Q: The target is a MarR family transcriptional regulator from Bacillota, possibly just one domain of it.

Target sequence: MNSQKTKEMLDSFYMAKRILDLLPELPEGVLPSYIRYLETVLNLKEAHEKVKVSDLSSTLNLPRPGVTRTVSSMVEKGYLNKISSKEDGRVTYIEISDEGIALFEKFNKNYFEDLSQNLSHISIEEADCMIETIEKFYQVMCERRKG

Starting minibinder, 78 residues: GLEVLKEYFSEEELKEIKEIIEEYISPGSLTEELQQEIIQVALKAKANGKSFDEVKEELIDFVGHYVLNNNYWFFFRR

In silico complex, binder last:
């Protein structure tokens, strides 16, 4: 590795930032974390489990009070539904609403499926090489910043 | 910056706070604005009579959601 190539790689990272800035903006009132919550609920539901707030908290590795607040906000906005268990009245289950499914499909599932088709001229090998190179560069920069 | 917290927390408590922040936020990403938000979360919780365990939970909640809300397209890896 030499100085000229190192500077060229750093210049390319500005282009990468601009690529991220071109991702779609979420609708007003929708936080990026909502997409991760919707994905997590859908994934837990595929395991044929009823989904509890505690399951979300564990999977996201976040404290239950904050997860509860976020779930409540998403229920208020119509992306999730709370369902009380008849068998145990203190247990509340979470379901994704039709609006939540539509939100996740538009801004995650369908978006990335469509974008990936437009990236067919980039091989998996090229993508893996880029990812590994960025990770190596990041490790070096973090090591240099150790205090 | 975060050194303001020395007036409110023990040295051991500060070490734990820094460990929480470092788990979620790289050193280069810890802007002055973000440091002020972290300080506000910690001091507000302490002023409200929260235990140190509760202060830690509020900090984890804040920094964890900060990461989710600033990198929402790349959350597939966790």
């Amino acid at each position: 590795m030499n100085s000229q190539k190192t500077k060229e790689m750093l210049d390319s990272f500005y282009m990468a930032k601009r690529i991220l800035d071109l991702l779609p903006e979420l609708p007003e009132g929708v936080l990026p974390s909502y997409i991760r919550y919707l994905e997590t609920v859908l994934n837990l539901k595929e395991a044929h489990e009823k989904v509890k707030v505690s399951d979300l908290s564990s999977t996201l590795n976040l404290p239950r009070p904050g997860v509860t607040r976020t779930v409540s906000s998403m229920v208020e906005k119509g992306y999730l539904n709370k369902i009380s268990s008849k068998e145990d009245g203190r247990v509340t289950y979470i379901e994704i609403s039709d609006e939540g499914i539509a939100l996740f499909e538009k801004f995650n599932k369908n978006y990335f499926e469509d974008l990936s088709q437009n990236l067919s001229h980039i091989s998996i090998e090229e993508a893996d090489c880029m990812i590994e190179t960025i990770e190596k560069f990041y490790q070096v920069m973090c090591e240099r910043r150790k205090g | 910056g975060l050194e303001v917290l020395k007036e409110y927390f023990s040295e051991e408590e500060l070490k734990e706070i820094k460990e929480i922040i470092e788990e979620y936020i790289s050193p280069g990403s810890l802007t002055e604005e973000l440091q002020q938000e972290i300080i506000q979360v910690a001091l507000k919780a302490k002023a409200n009579g929260k235990s140190f365990d509760e202060v830690k939970e509020e900090l984890i909640d804040f920094v964890g959601h900060y990461v989710l809300n600033n990198n929402y397209w790349f959350f597939f890896r966790r």

Where does the binder sit?

A: Its fourth helix lies along target S33, Y37, P63 and R69, and the following loop reaches a hydrophobic patch around target L23 and F107. All structures and outcomes here are computed, with no experimental measurement behind them.

Q: In binder helix 4, E57 rests on target P63, and L68 on target S33 and R36. Does E57→L/L68→N weaken or strengthen binding?

A: It weakens predicted binding, so the starting design remains the baseline, the best so far on which each mutant is built. No reliable pose emerges to show which substitution is responsible.

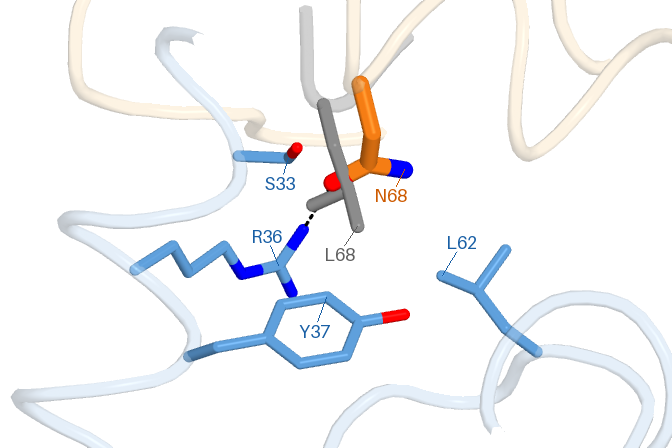
Binder L68→N near target S33, R36 and Y37, with the old side chain gray, the new one orange and target residues blue. Dashes in these pictures mark polar contacts in a single prediction; the discussion ignores those that don't recur across predictions.

Q: On the same helix, H65 hydrogen-bonds to target Y37 and T70, and N69 to target S33. Does H65→N/N69→D hold on more tightly?

A: Seemingly not; its predicted grip stays similar, and the baseline stands. N65 only grazes its neighbors, while D69 bonds to target S33 and meets L31. New bonds from binder D61 and L68 to the target backbone may offset those lost.

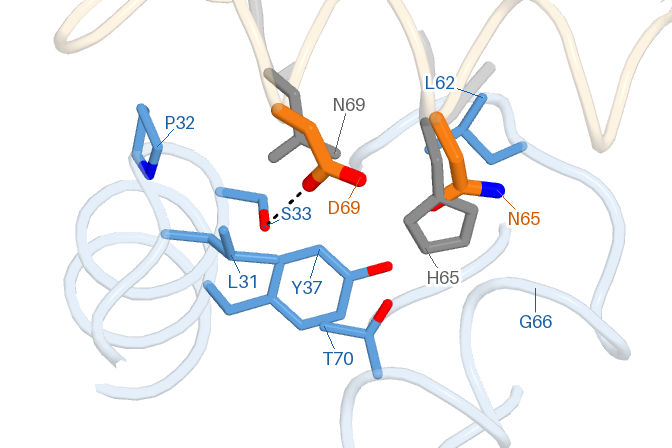
Binder H65→N/N69→D with target L31, S33, Y37 and T70.

Q: Binder I60, also in helix 4, leans on target P63. How does I60→L compare with the baseline?

A: It matches the baseline closely in predicted affinity and is not kept. Leucine meets the same proline, suggesting that either hydrophobic shape serves.

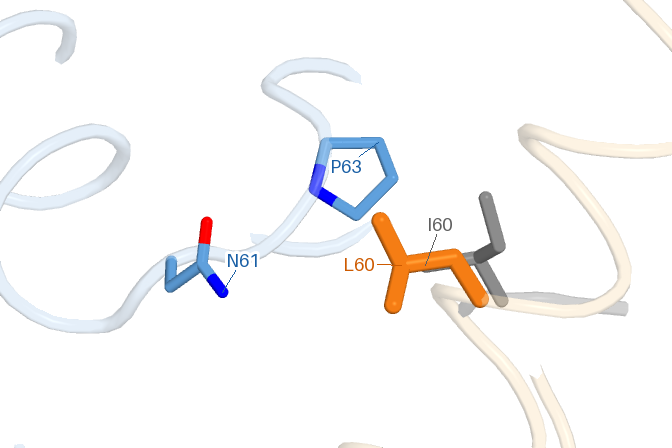
Binder I60→L beside target N61 and P63.

Q: E57→L/L68→R/N69→F/F76→T changes the helix residues touching target P63, S33 and R36, plus a loop residue without a steady contact. Is it true that this impairs recognition?

A: True, predicted recognition is greatly impaired, and no dependable pose forms. Arginine may be repelled by target R36, and phenylalanine's side chain cannot hydrogen-bond to target S33, but neither effect is isolated.

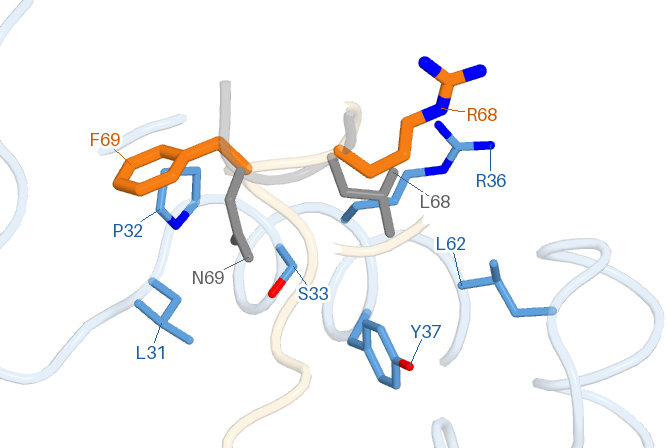
Binder L68→R/N69→F laid onto the earlier design's pose, near target L31, S33 and R36.

Q: Binder L14 in helix 2 and V67 in helix 4 lack steady contacts, N69 bonds to target S33, and loop residue R77 grazes target E135. Does L14→M/V67→A/N69→D/R77→F weaken or strengthen binding?

A: It strengthens predicted binding and becomes the baseline. Of the four, only D69 steadily touches the target, at L31 and S33. Elsewhere, binder D61 gains a bond to the backbone of target G66, while H65 loses its bond to target T70. D69 also appears in an earlier neutral pair, so it cannot take sole credit.

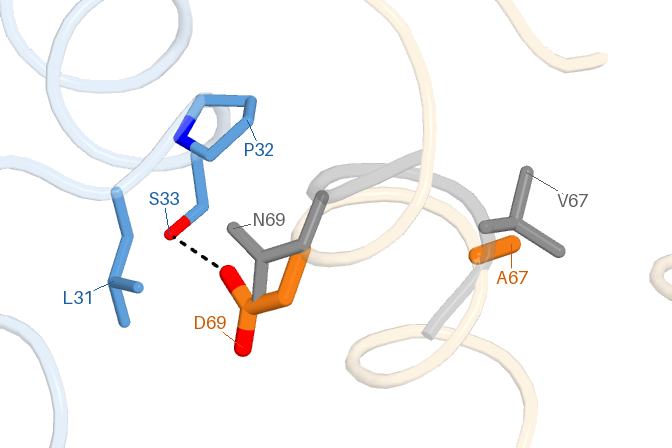
Binder V67→A/N69→D with target L31, P32 and S33.

Q: Binder L68 lies against target S33 and R36. Does L68→Y hold on more tightly?

A: Seemingly not; its modelled grip loosens. Tyrosine keeps those partners and reaches target L60 and L62, but binder H65, Y72 and W73 each lose a contact. The larger ring may disturb how its neighbors settle.

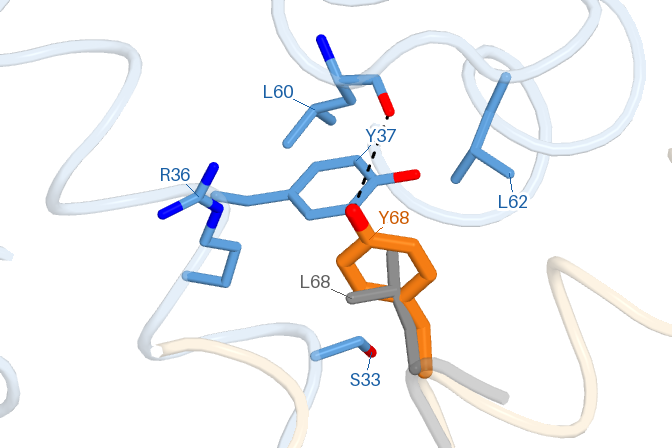
Binder L68→Y among target S33, R36, L60 and L62.

Q: Binder E57 now just brushes target P63. How does E57→K compare in affinity?

A: It is predicted to fall short of the baseline. Lysine brushes the same proline, while binder Y72 and W73 lose some packing. The local contacts do not explain this, though positive charge may be unwelcome on a helix facing target R69.

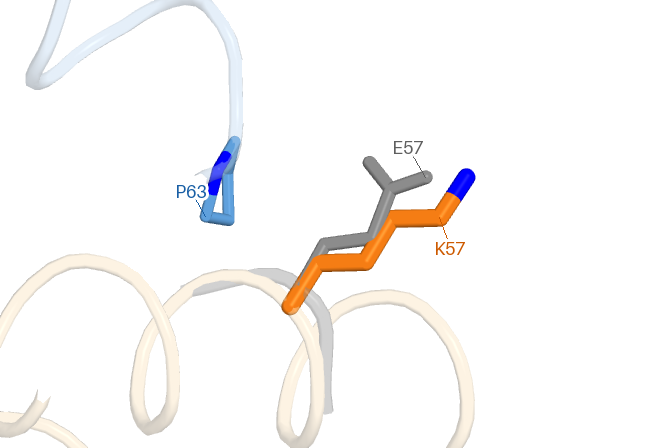
Binder E57→K beside target P63.

Q: Binder D69 contacts target L31 and S33, and loop residue F75 skims target R36. Would D69→E/F75→W impair recognition?

A: Yes, severely, according to the prediction, which yields no trustworthy pose. Both side chains grow, so crowding is plausible at either position.

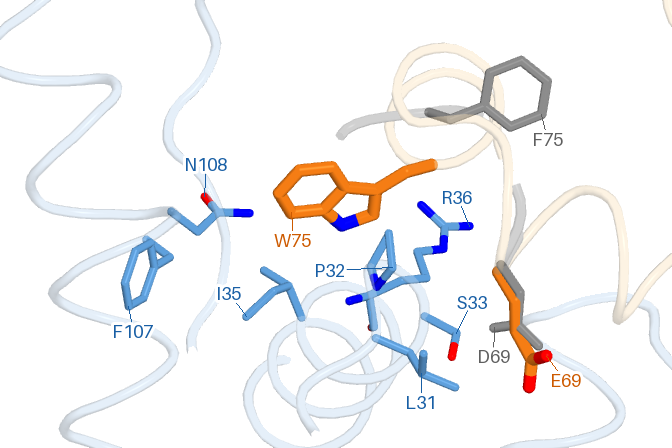
Binder D69→E/F75→W near target L31, S33, R36 and F107.

Q: Binder H65 bonds to target Y37 and rests against target L62, G66 and V67. Does H65→T weaken or strengthen binding?

A: It strengthens computed binding and is carried forward. Threonine only lightly touches target L62, G66 and T70; the pose shifts, and binder Y72 trades target L20 for L26. The smaller residue may let the helix seat better, even without the hydrogen bond.

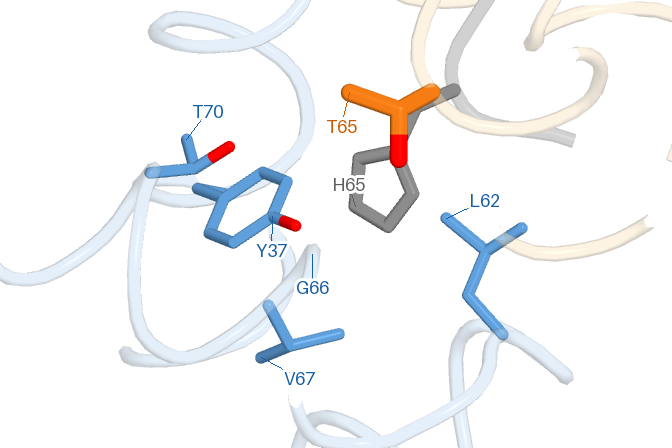
Binder H65→T with target Y37, L62, G66 and T70.

Q: Binder I60 meets target P63, and loop residue Y72 covers target L23, L26 and P32. Does I60→L/Y72→P hold on more tightly?

A: Seemingly yes, in the model, and it becomes the baseline. Binder L60 still meets P63 and P72 retains target L23, while W73 gains target L26, P32 and I35. Since I60→L alone is neutral earlier, proline is the likelier contributor, perhaps shaping the loop and freeing room for tryptophan.

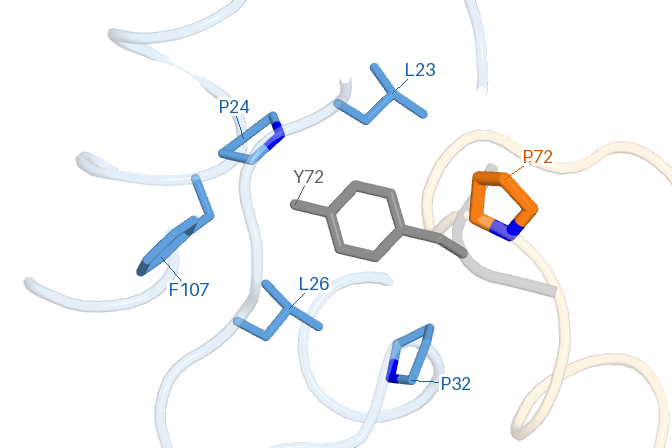
Binder Y72→P near target L23, L26 and P32.

Q: Binder E22 in helix 2 has no steady partner, and F76 skims target R36. How does E22→D/F76→K compare?

A: It outperforms the baseline in predicted affinity, and both substitutions stay. Neither new residue steadily touches the target, and binder W73 loses target N108, so the contacts leave the gain unexplained.

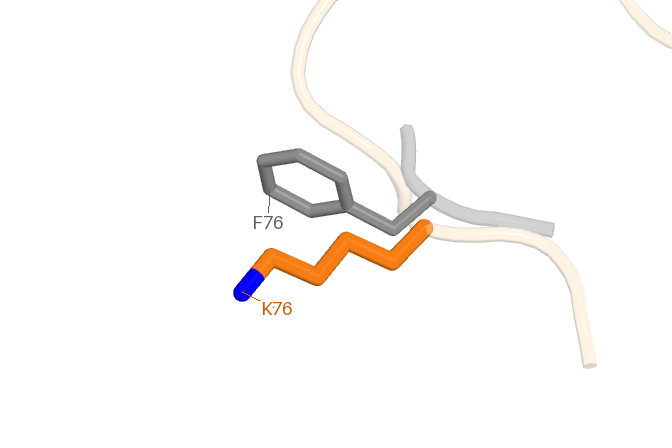
Binder F76→K, with no target residue close enough to draw.

Q: In helix 4, D61 engages target P63, G66 and R69, and G64 grazes target L62. In the loop, P72 touches target L23, and F75's backbone bonds to target R36. Is it true that D61→E/G64→L/P72→Q/F75→Q impairs recognition?

A: True, predicted recognition drops sharply, with no convincing pose. A longer acid might misalign the salt bridge to R69, or leucine might crowd glycine's space; the four effects cannot be separated.

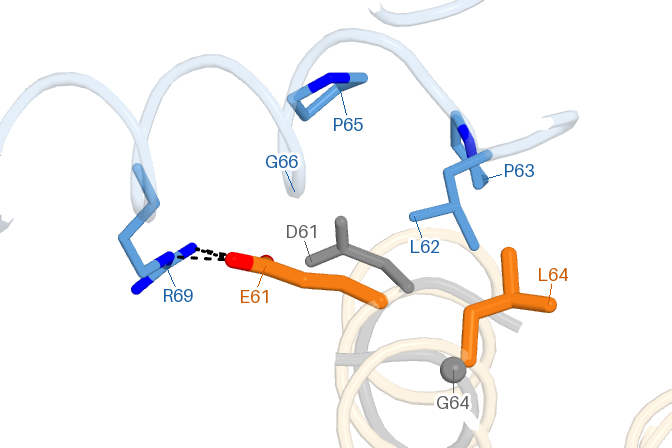
Binder D61→E/G64→L with target L62, P63, G66 and R69.

Q: Binder F74 nestles against target L23 and F112, next to F75's backbone bond with target R36. Does F74→L/F75→M weaken or strengthen binding?

A: It greatly weakens predicted binding. L74 merely grazes target L20 and R36, M75 touches R36 without the bond, and binder W73 loses target P32 and I35. One or both rings probably help seat the loop.

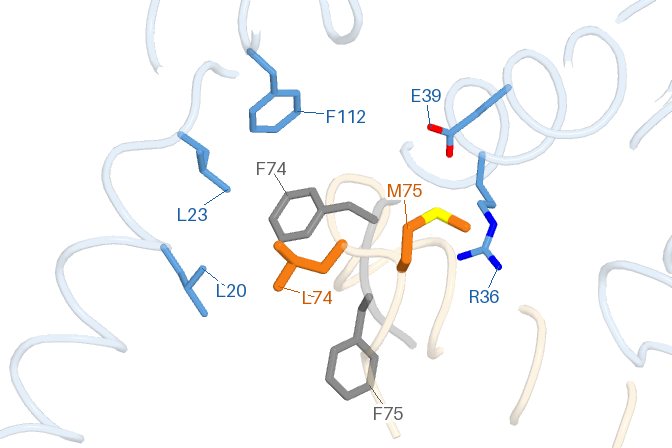
Binder F74→L/F75→M near target L20, L23, R36 and F112.

Q: Binder D61 forms a salt bridge with target R69 and bonds to the backbone of G66, while D69 contacts target L31 and S33. Does D61→N/D69→N hold on more tightly?

A: Seemingly not; its expected grip is far looser. Binder N61 keeps only target P63, whereas N69 retains both partners. Binder L68 and R78 also lose contacts. The missing charge at 61 is the likelier cause, though it is not tested alone.

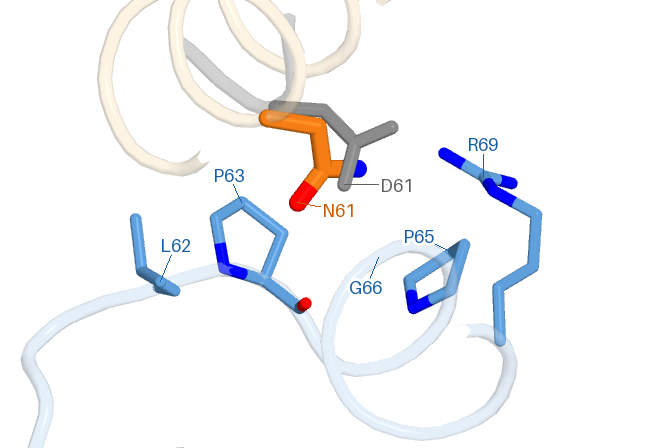
Binder D61→N beside target P63, G66 and R69.

Q: Binder Y24 in helix 2 bonds to target N61's backbone, and L68 meets target S33, R36 and L62. In the loops, P27 touches target R145, and R78 pairs with target E135 and rests on Y138. How does Y24→M/P27→Y/L68→Q/R78→D compare?

A: It falls far short of the baseline in predicted affinity. Q68 gains hydrogen bonds to target Y37 and T70, but the other three lose their steady contacts. Those losses may outweigh the new bonds, and aspartate could repel target E135.

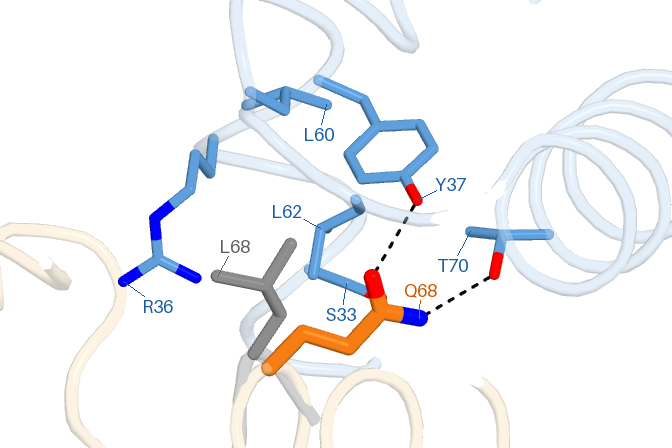
Binder L68→Q among target S33, R36, Y37 and T70.

Q: Binder W73 fits against target L26, P32, I35 and F107, with hydrogen bonds to R36 and F107. Binder R78 holds target E135 and Y138. Would W73→L/R78→V impair recognition?

A: Yes, predicted recognition suffers heavily. L73 touches only target L20, and V78 just brushes target Y138. Leucine probably cannot fill tryptophan's space, and valine cannot form a salt bridge. A new bridge from binder D22 to target R145 does not make up the loss.

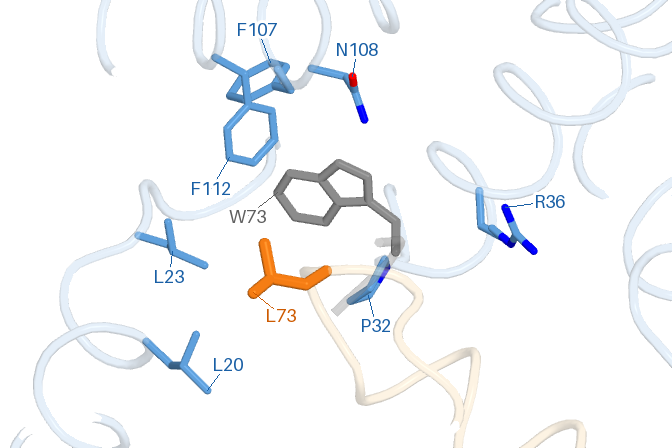
Binder W73→L near target L20, P32, R36 and F107.

Q: Which design comes out best overall?

A: The one carrying L14→M/E22→D/I60→L/H65→T/V67→A/N69→D/Y72→P/F76→K/R77→F. Its predicted binding is far better than the starting design's, with a confidently modelled interface.

Final sequence: GLEVLKEYFSEEEMKEIKEIIDEYISPGSLTEELQQEIIQVALKAKANGKSFDEVKEELLDFVGTYALDNNPWFFKFR

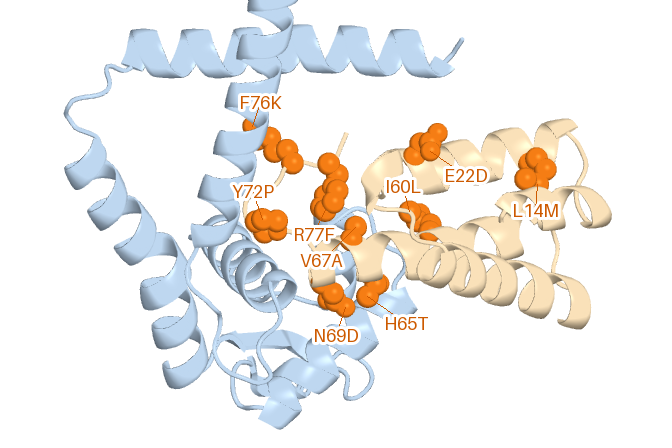
The final complex, with the target pale blue, the binder pale orange and side chains that differ from the start as orange spheres.

Q: What does this target want from a binder?

A: Along helix 4, the predictions favor aspartate at 61 facing target R69, an aliphatic residue at 60 on target P63, compact threonine at 65, and leucine at 68 with a short hydrogen-bonding residue at 69 around target S33. In the loop, they favor P72, W73 and F74 against the hydrophobic patch, with F75's backbone bonded to target R36. At the edges, binder Y24 bonds to target N61, and R78 pairs with target E135.

They disfavor lysine at 57 and tyrosine at 68. Combined substitutions also suggest avoiding changes to D61, smaller replacements for the aromatics at 73 to 75, and loss of R78's positive charge.